A tryptophan on a β-strand, with a leucine and a phenylalanine nearby, is the most distinctive residue of the binding site on this ADF-H domain-containing protein from Euteleostomi. Its partner here is an 82-residue minibinder. All structures and outcomes below are computed, and none has been checked by experiment.

The target sequence: MASAVTVSDGVIKVFNDMKVRKSSTPEIVKKRKKTVLFCLSEDKKNIILEEGKEILVGDVGQTVDDPQATFVKLLPDKDCRYALCDATSKTKESKKEDLVFIFWAPESAPLKSKMIYASSKDTIKKNQARITSKLL

The starting binder: SELEELAREVRERAERRARERGRRLESLEFYAYVEPSDREPGELRPSVRIEVRVSGPVLEFEAENFDLDYVDLILRILFRRQ

Predicted starting complex, target first:
């Protein structure tokens, strides 16, 4: 049976904005999200954007020197989270874009929280047909 | 292949970090797949999902590319300091 958890409009918009990279001025690019966290609402019926837990593209090299270290510190020790990270890298020759989805379930998270987050992750990623091969 | 190399690297480093912390790597699973593109309708894109369980936390990490640079990030999350 499908989960009853609903993805909020705010999460859908952020997901779409991060996936679809519109041609933009440098001023707009600096305001793009590099890292966001999603969490369950208090009543556990919605997946919502966690306010105050973001890194912007423009923050890197200004207030955020190591975006990976900053991101790791944003993850809680006692509850689950989802995260979406723009892992765009730049070499001397080219720019490589990548979008990373993370599900984090720490040991100290409540069992009920772990179960709800685990069963809800596909709702965020949308159910789509896949061809899969397992390694190892 | 690149995915097999990524899998070996994640396993080797996760096992080493777990031993250093008195923990054990319970499972490491890699899935490579193709799925419809969210960015370009009508196209397929490659993707990889890595599921790592250490005695304690669970991490699921999904990326559009196979990249060894992700090994460090995965390990920093799994074995983060308090």

At the start, the binder's third strand pairs with the target strand running from Phe101 to Ala105. Its second helix lies against target Gln68, Phe71, Leu75 and Trp104, and its first strand follows the target's C-terminal tail, Ile131 to Leu136. Each step edits the binder and is compared with the running best, initially this design.

Step 1 combines p.Arg39Asp, p.Glu62Ile and p.Ile77Trp. Loop residue Arg39 forms a salt bridge with target Glu97, strand residue Glu62 forms one with target Lys125, and helix residue Ile77 touches target Phe71, Leu75 and Trp104. How does the trio fare?

Result: The variant is far less likely to bind, by the model, and cannot be placed reliably. Lost charge pairs or crowding by tryptophan could be responsible, but the edits cannot be separated.

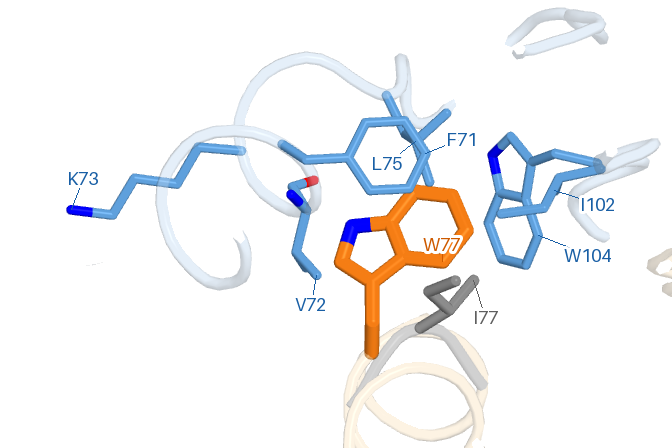
The edit p.Ile77Trp, laid onto the starting pose near target Phe71, Leu75 and Trp104, with the old side chain gray, the new one orange and target residues blue. The close-ups each come from a single predicted structure, whose polar contacts are dashed; the text counts only contacts that most of the models share.

Step 2 is p.Asp38Tyr, in a loop where the aspartate forms a salt bridge with target Lys19. What comes of trading charge for a ring?

Result: The calculation favors it, and it becomes the running best. Tyr38 rests against Lys19, and the binder's first helix gains contact with target Leu135 and Leu136. An uncharged side chain may suit this spot better than a carboxylate.

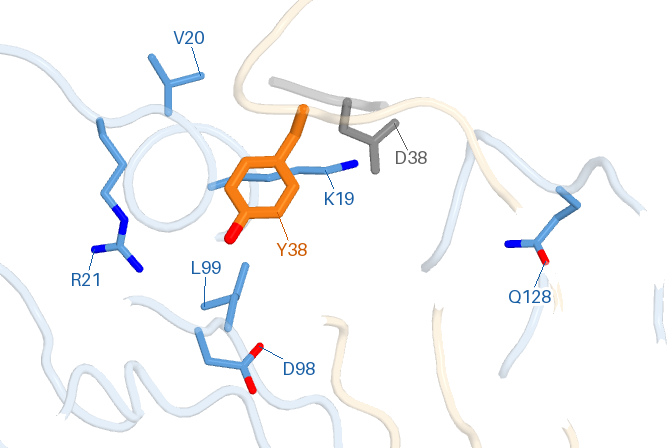
The edit p.Asp38Tyr, with target Lys19, Arg21 and Leu99.

Step 3, p.Ile77Leu, alters a helix residue now touching target Leu75 and Trp104. Does it matter where the side chain branches?

Result: The edit is strongly disfavored by the calculation, which finds no dependable binding arrangement. Leucine is as large and as hydrophobic as isoleucine, so this patch probably selects for shape.

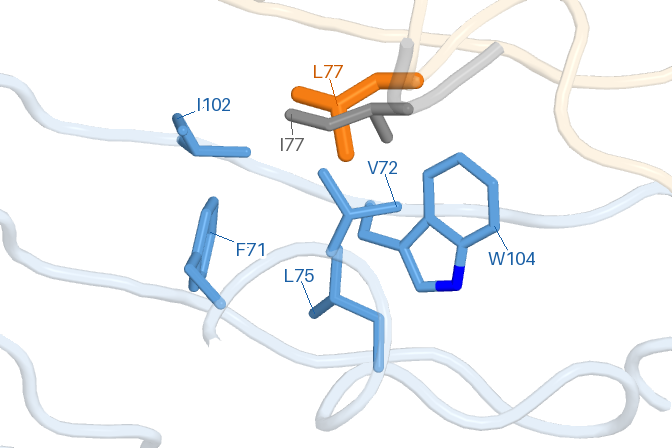
The edit p.Ile77Leu, with target Phe71, Leu75 and Trp104.

Step 4 is p.Leu73Phe, one helical turn away, where leucine lies against target Gln68. What does an aromatic ring do here?

Result: By the model, binding is less likely. Phe73 keeps Gln68 and reaches target Phe71, but the binder's first helix loses the target's tail. The ring may shift the whole binder, so an added contact need not be a net gain.

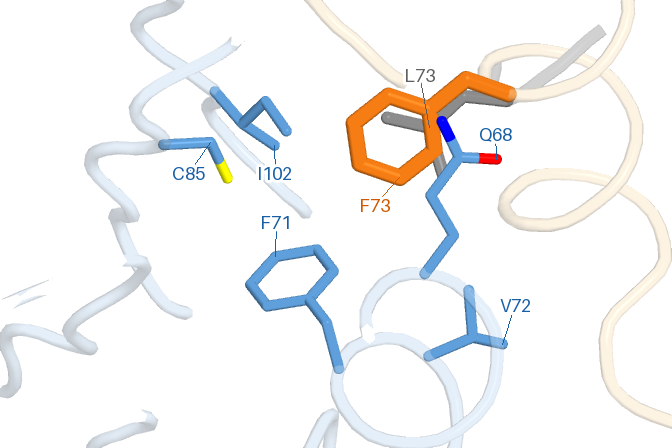
The edit p.Leu73Phe, with target Gln68, Phe71 and Val72.

Step 5 joins p.Val34Leu, p.Arg76Lys and p.Leu78Ile. Val34, on the first strand, pairs its backbone with target Ile131. On the second helix, Arg76 forms a salt bridge with target Asp66 and a hydrogen bond with Gln68, while Leu78 grazes target Trp104. What do three conservative swaps add up to?

Result: The calculation heavily disfavors them and leaves the binder's position uncertain. Lysine may fail to reproduce arginine's spread of hydrogen bonds, though any of the three could be the cause.

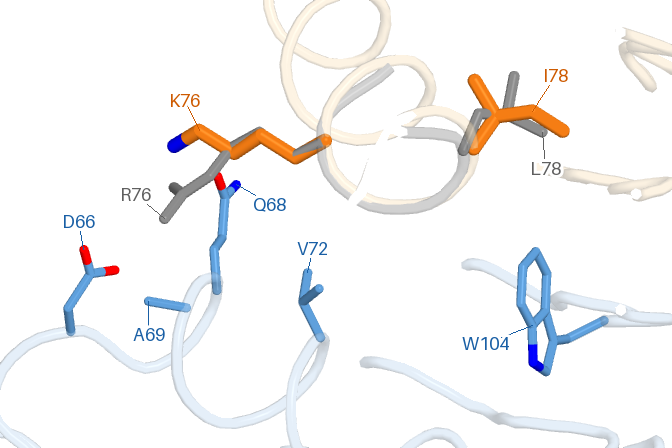
The edits p.Arg76Lys and p.Leu78Ile, with target Asp66, Gln68 and Trp104.

Step 6, p.Asp69Glu, lengthens a second-helix residue that has no consistent contact with the target. What is one more carbon worth?

Result: This variant is much less likely to bind, by the model. Glu69 brushes target Ser89, while binder Ala7, Arg11 and Tyr31 lose contacts with the tail. So faint a new touch does not explain so large a drop.

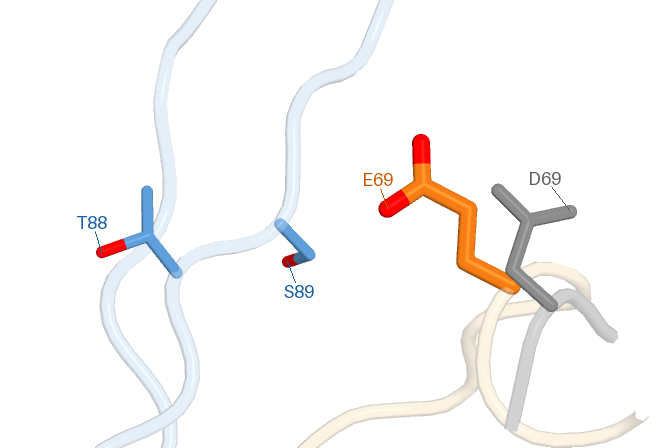
The edit p.Asp69Glu, with target Thr88 and Ser89.

Step 7 rewrites the third strand with p.Val58Ile, p.Glu60Lys and p.Phe61Tyr. Val58 pairs its backbone with target Ala105, Glu60 pairs with target Phe103 and forms a salt bridge with Lys121, and Phe61 lies on target Val100 and Ile102. How does the interface respond?

Result: The set is sharply disfavored by the calculation, and no trustworthy complex emerges. A lysine facing Lys121 and a hydroxyl on a hydrophobic patch are both plausible costs, but neither is tested alone.

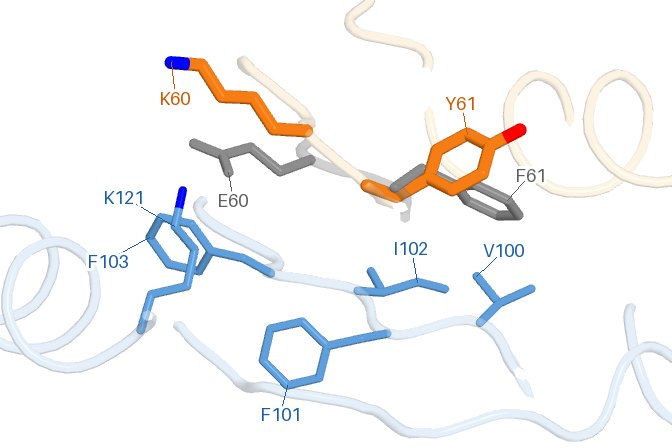
The edits p.Glu60Lys and p.Phe61Tyr, with target Val100, Ile102, Phe103 and Lys121.

Step 8 is p.Val58Thr, at the valine whose backbone bonds to target Ala105. What happens when a methyl becomes a hydroxyl?

Result: The model makes binding less likely. The backbone bond survives, but binder Ala7 and Arg11 lose contacts with the tail. Nothing at position 58 itself accounts for the decline.

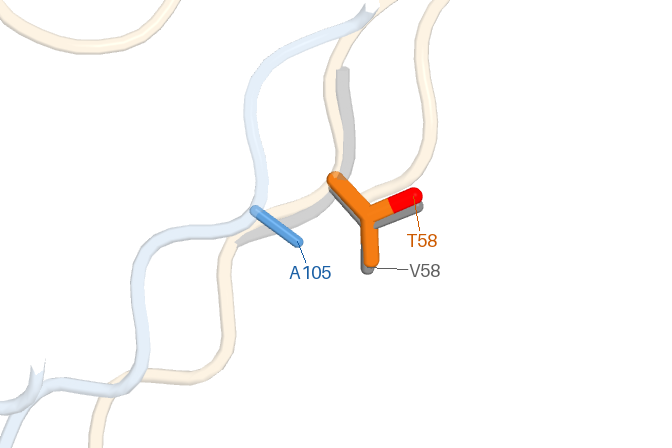
The edit p.Val58Thr, with target Ala105.

Step 9, p.Val34Ser, changes the first-strand residue paired with target Ile131. Does a backbone contact depend on its side chain?

Result: Serine is disfavored by the calculation. The pairing with Ile131 disappears, as do the first helix's contacts with the tail. Valine's greater preference for β-strands may help hold this segment in place.

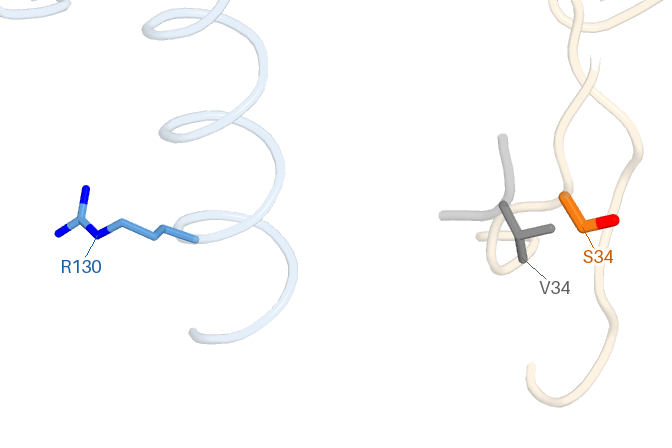
The edit p.Val34Ser, with target Arg130.

Step 10, p.Val58Ser, returns to the backbone partner of target Ala105. How does a smaller, unbranched residue do?

Result: It is less likely to bind than the running best, by the model. As with threonine, the Ala105 bond persists while tail contacts are lost. Short hydroxyl side chains seem to suit this position poorly, for reasons the contacts leave open.

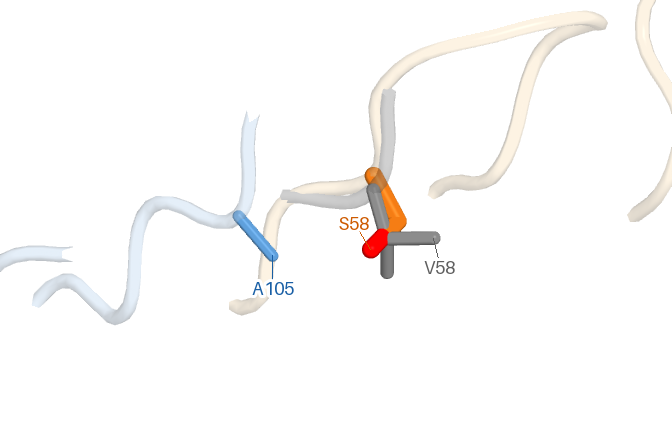
The edit p.Val58Ser, with target Ala105.

Step 11 brings together p.Val34Ile, p.Phe61Glu and p.Leu73Trp. The old residues meet, respectively, the target's Ile131 backbone, its Val100 and Ile102 side chains, and its Gln68. What does the model make of these?

Result: Binding becomes far less likely, by the model, which cannot settle on a placement. Burying glutamate against hydrophobic residues should be costly, and tryptophan may crowd the helix, but the blame cannot be divided.

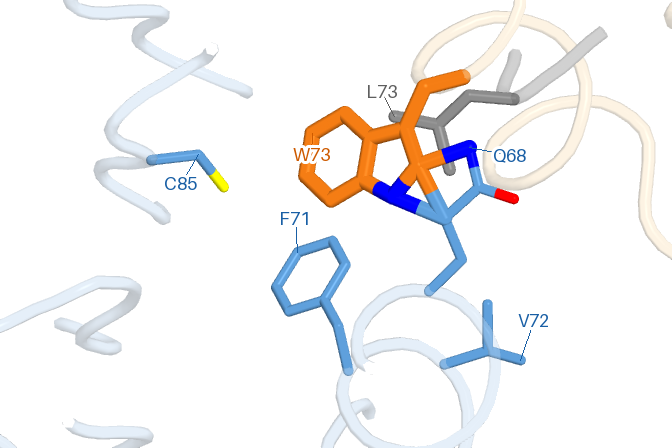
The edit p.Leu73Trp, with target Gln68, Phe71 and Val72.

Step 12 is p.Tyr31Val, on the first strand, where tyrosine leans on target Thr132 and Lys134. What follows from a compact, strand-friendly replacement?

Result: The calculation disfavors it. Val31 makes no lasting contact with the target, and the first helix also loses the tail. Valine is probably too short to cover the surface that the ring did.

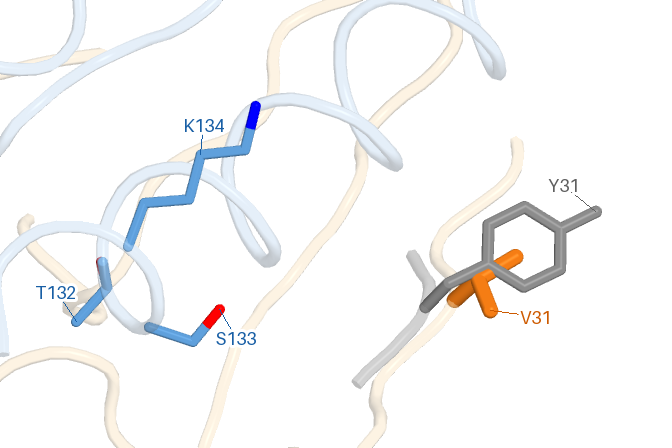
The edit p.Tyr31Val, with target Thr132, Ser133 and Lys134.

Step 13, p.Leu28Phe, enlarges a first-strand residue that only skims target Leu136. What does extra bulk do at the rim?

Result: The variant is strongly disfavored by the calculation, with no reliable docking. The slight original contact cannot explain this, and the ring may instead disturb the binder's own packing.

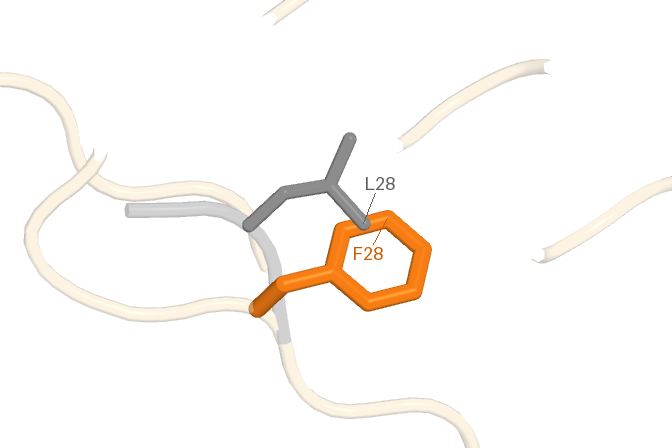
The edit p.Leu28Phe, with no target residue near enough to be drawn.

Step 14 is p.Glu64Gln, on the third strand, where the glutamate's backbone hydrogen-bonds to target Asp98. What changes when shape stays and charge goes?

Result: Binding is more likely, by the model, and this becomes the running best, carrying p.Asp38Tyr with it. The backbone bond remains, and binder Tyr38 now also touches target Leu99. The amide probably relieves repulsion from Asp98, which sits close to the glutamate's charge in the starting design.

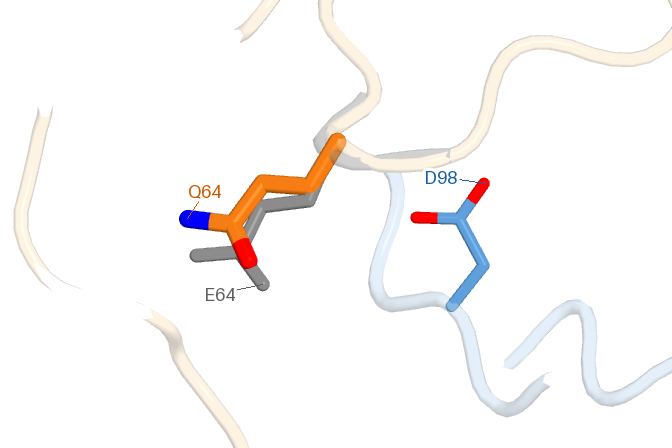
The edit p.Glu64Gln, with target Asp98.

Step 15 combines p.Glu2Arg, p.Pro57Arg and p.Tyr70His. Glu2, on the first helix, has no regular target partner. Pro57, on the third strand, touches target Trp104. Tyr70, on the second helix, lies against target Ala87, Asp98 and Val100 and hydrogen-bonds to Asp98. Where does this mixture land?

Result: The calculation favors it by a wide margin, and all three edits join the running best. Arg57 keeps Trp104 and adds a salt bridge with target Glu107. Arg2 stays clear of the target, His70 only brushes Ala87 and Val100, and the backbones of binder Gln64 and Asn65 let go of Asp98. The new charge pair is an appealing explanation, but no variant isolates it.

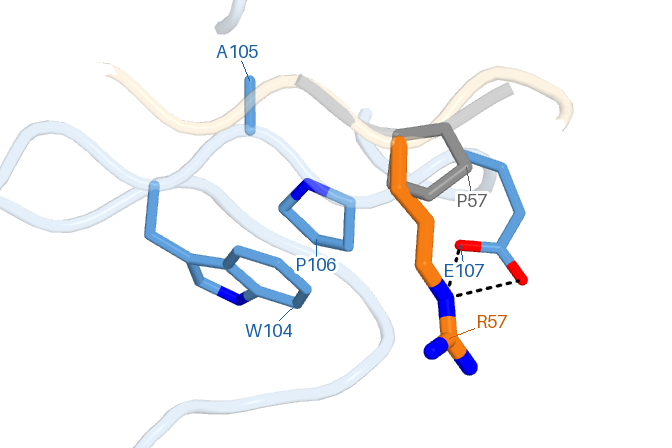
The edit p.Pro57Arg, with target Trp104, Pro106 and Glu107.

Step 16, p.Tyr38Asn, replaces the loop tyrosine lying against target Lys19 and Leu99. How much does the ring matter?

Result: The variant is about as likely to bind, by the model, so tyrosine stays. Asn38 keeps Lys19 and exchanges Leu99 for a hydrogen bond with target Glu97. This suggests that the gain at step 2 owes more to removing charge than to adding a ring.

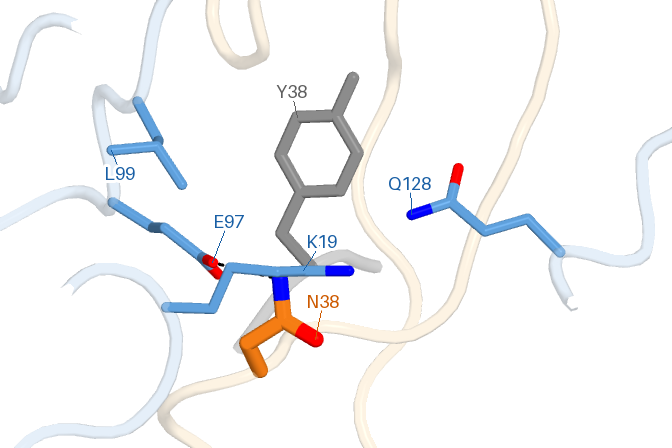
The edit p.Tyr38Asn, with target Lys19, Glu97 and Leu99.

Step 17 is p.Val58Glu, again opposite the backbone of target Ala105. What does a long, charged side chain do?

Result: The calculation has no real preference, and valine stays. The backbone bond is unchanged. Position 58 therefore seems not to need a hydrophobic residue, although threonine and serine were tested on an earlier running best, which blurs the comparison.

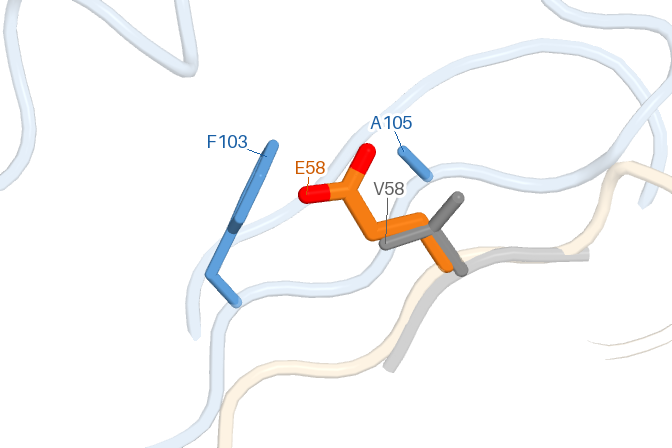
The edit p.Val58Glu, with target Phe103 and Ala105.

Step 18, p.Glu60Asp, shortens the strand residue that pairs with target Phe103 and forms a salt bridge with Lys121. Does reach matter here?

Result: It is neither favored nor disfavored by the calculation, and glutamate is retained. Asp60 keeps both the pairing and the salt bridge, so either acid appears to serve.

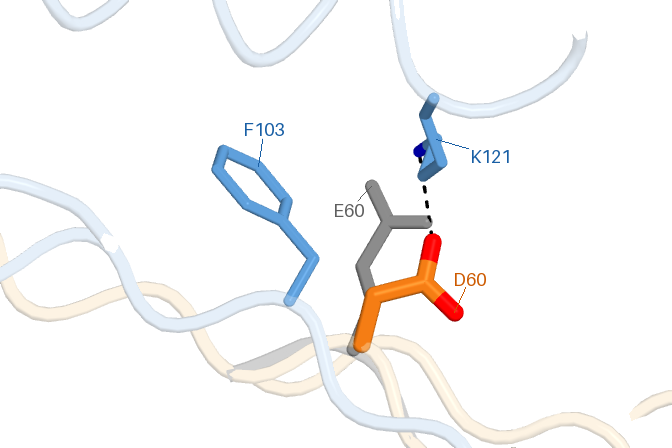
The edit p.Glu60Asp, with target Phe103 and Lys121.

The overall best comes from step 15 and carries p.Glu2Arg, p.Asp38Tyr, p.Pro57Arg, p.Glu64Gln and p.Tyr70His. By the model, it is far more likely to bind than the starting design, and its interface is predicted with confidence.

Its sequence: SRLEELAREVRERAERRARERGRRLESLEFYAYVEPSYREPGELRPSVRIEVRVSGRVLEFEAQNFDLDHVDLILRILFRRQ

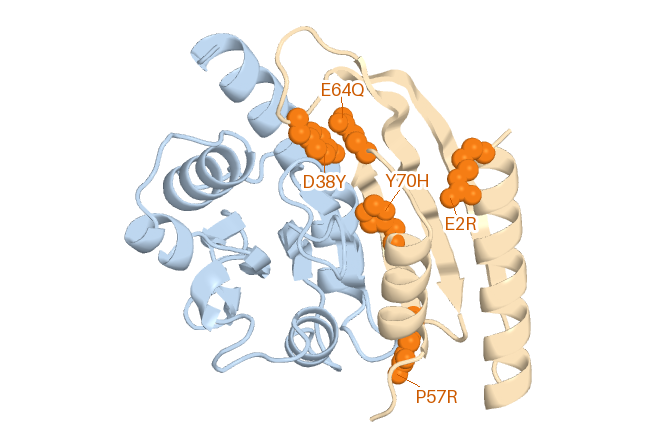
The final complex, with the target pale blue, the binder pale orange and the side chains that differ from the start as orange spheres.

What does this target want? The predictions favor a binder strand whose positions 58, 60 and 62 pair with the backbone of target Ala105, Phe103 and Phe101. In the best design, acids at 60 and 62 meet target Lys121 and Lys125, Phe61 covers target Val100 and Ile102, and Arg57 spans target Trp104 and Glu107. Of these side chains, only the acid at 60 is varied alone.

On the second helix, the predictions favor isoleucine at 77, against target Phe71, Leu75 and Trp104, along with leucine at 73 and aspartate at 69. Binder Arg76 and Arg80 flank the patch, forming salt bridges with target Asp66 and Asp77. Uncharged residues are favored at 38, beside target Lys19, and at 64, near target Asp98.

The predictions argue against leucine at 77, glutamate at 69, phenylalanine at 28 or 73, and serine or threonine at 58. They also disfavor shrinking binder Tyr31 or Val34, although contacts with the target's tail are not a stable feature of the final interface.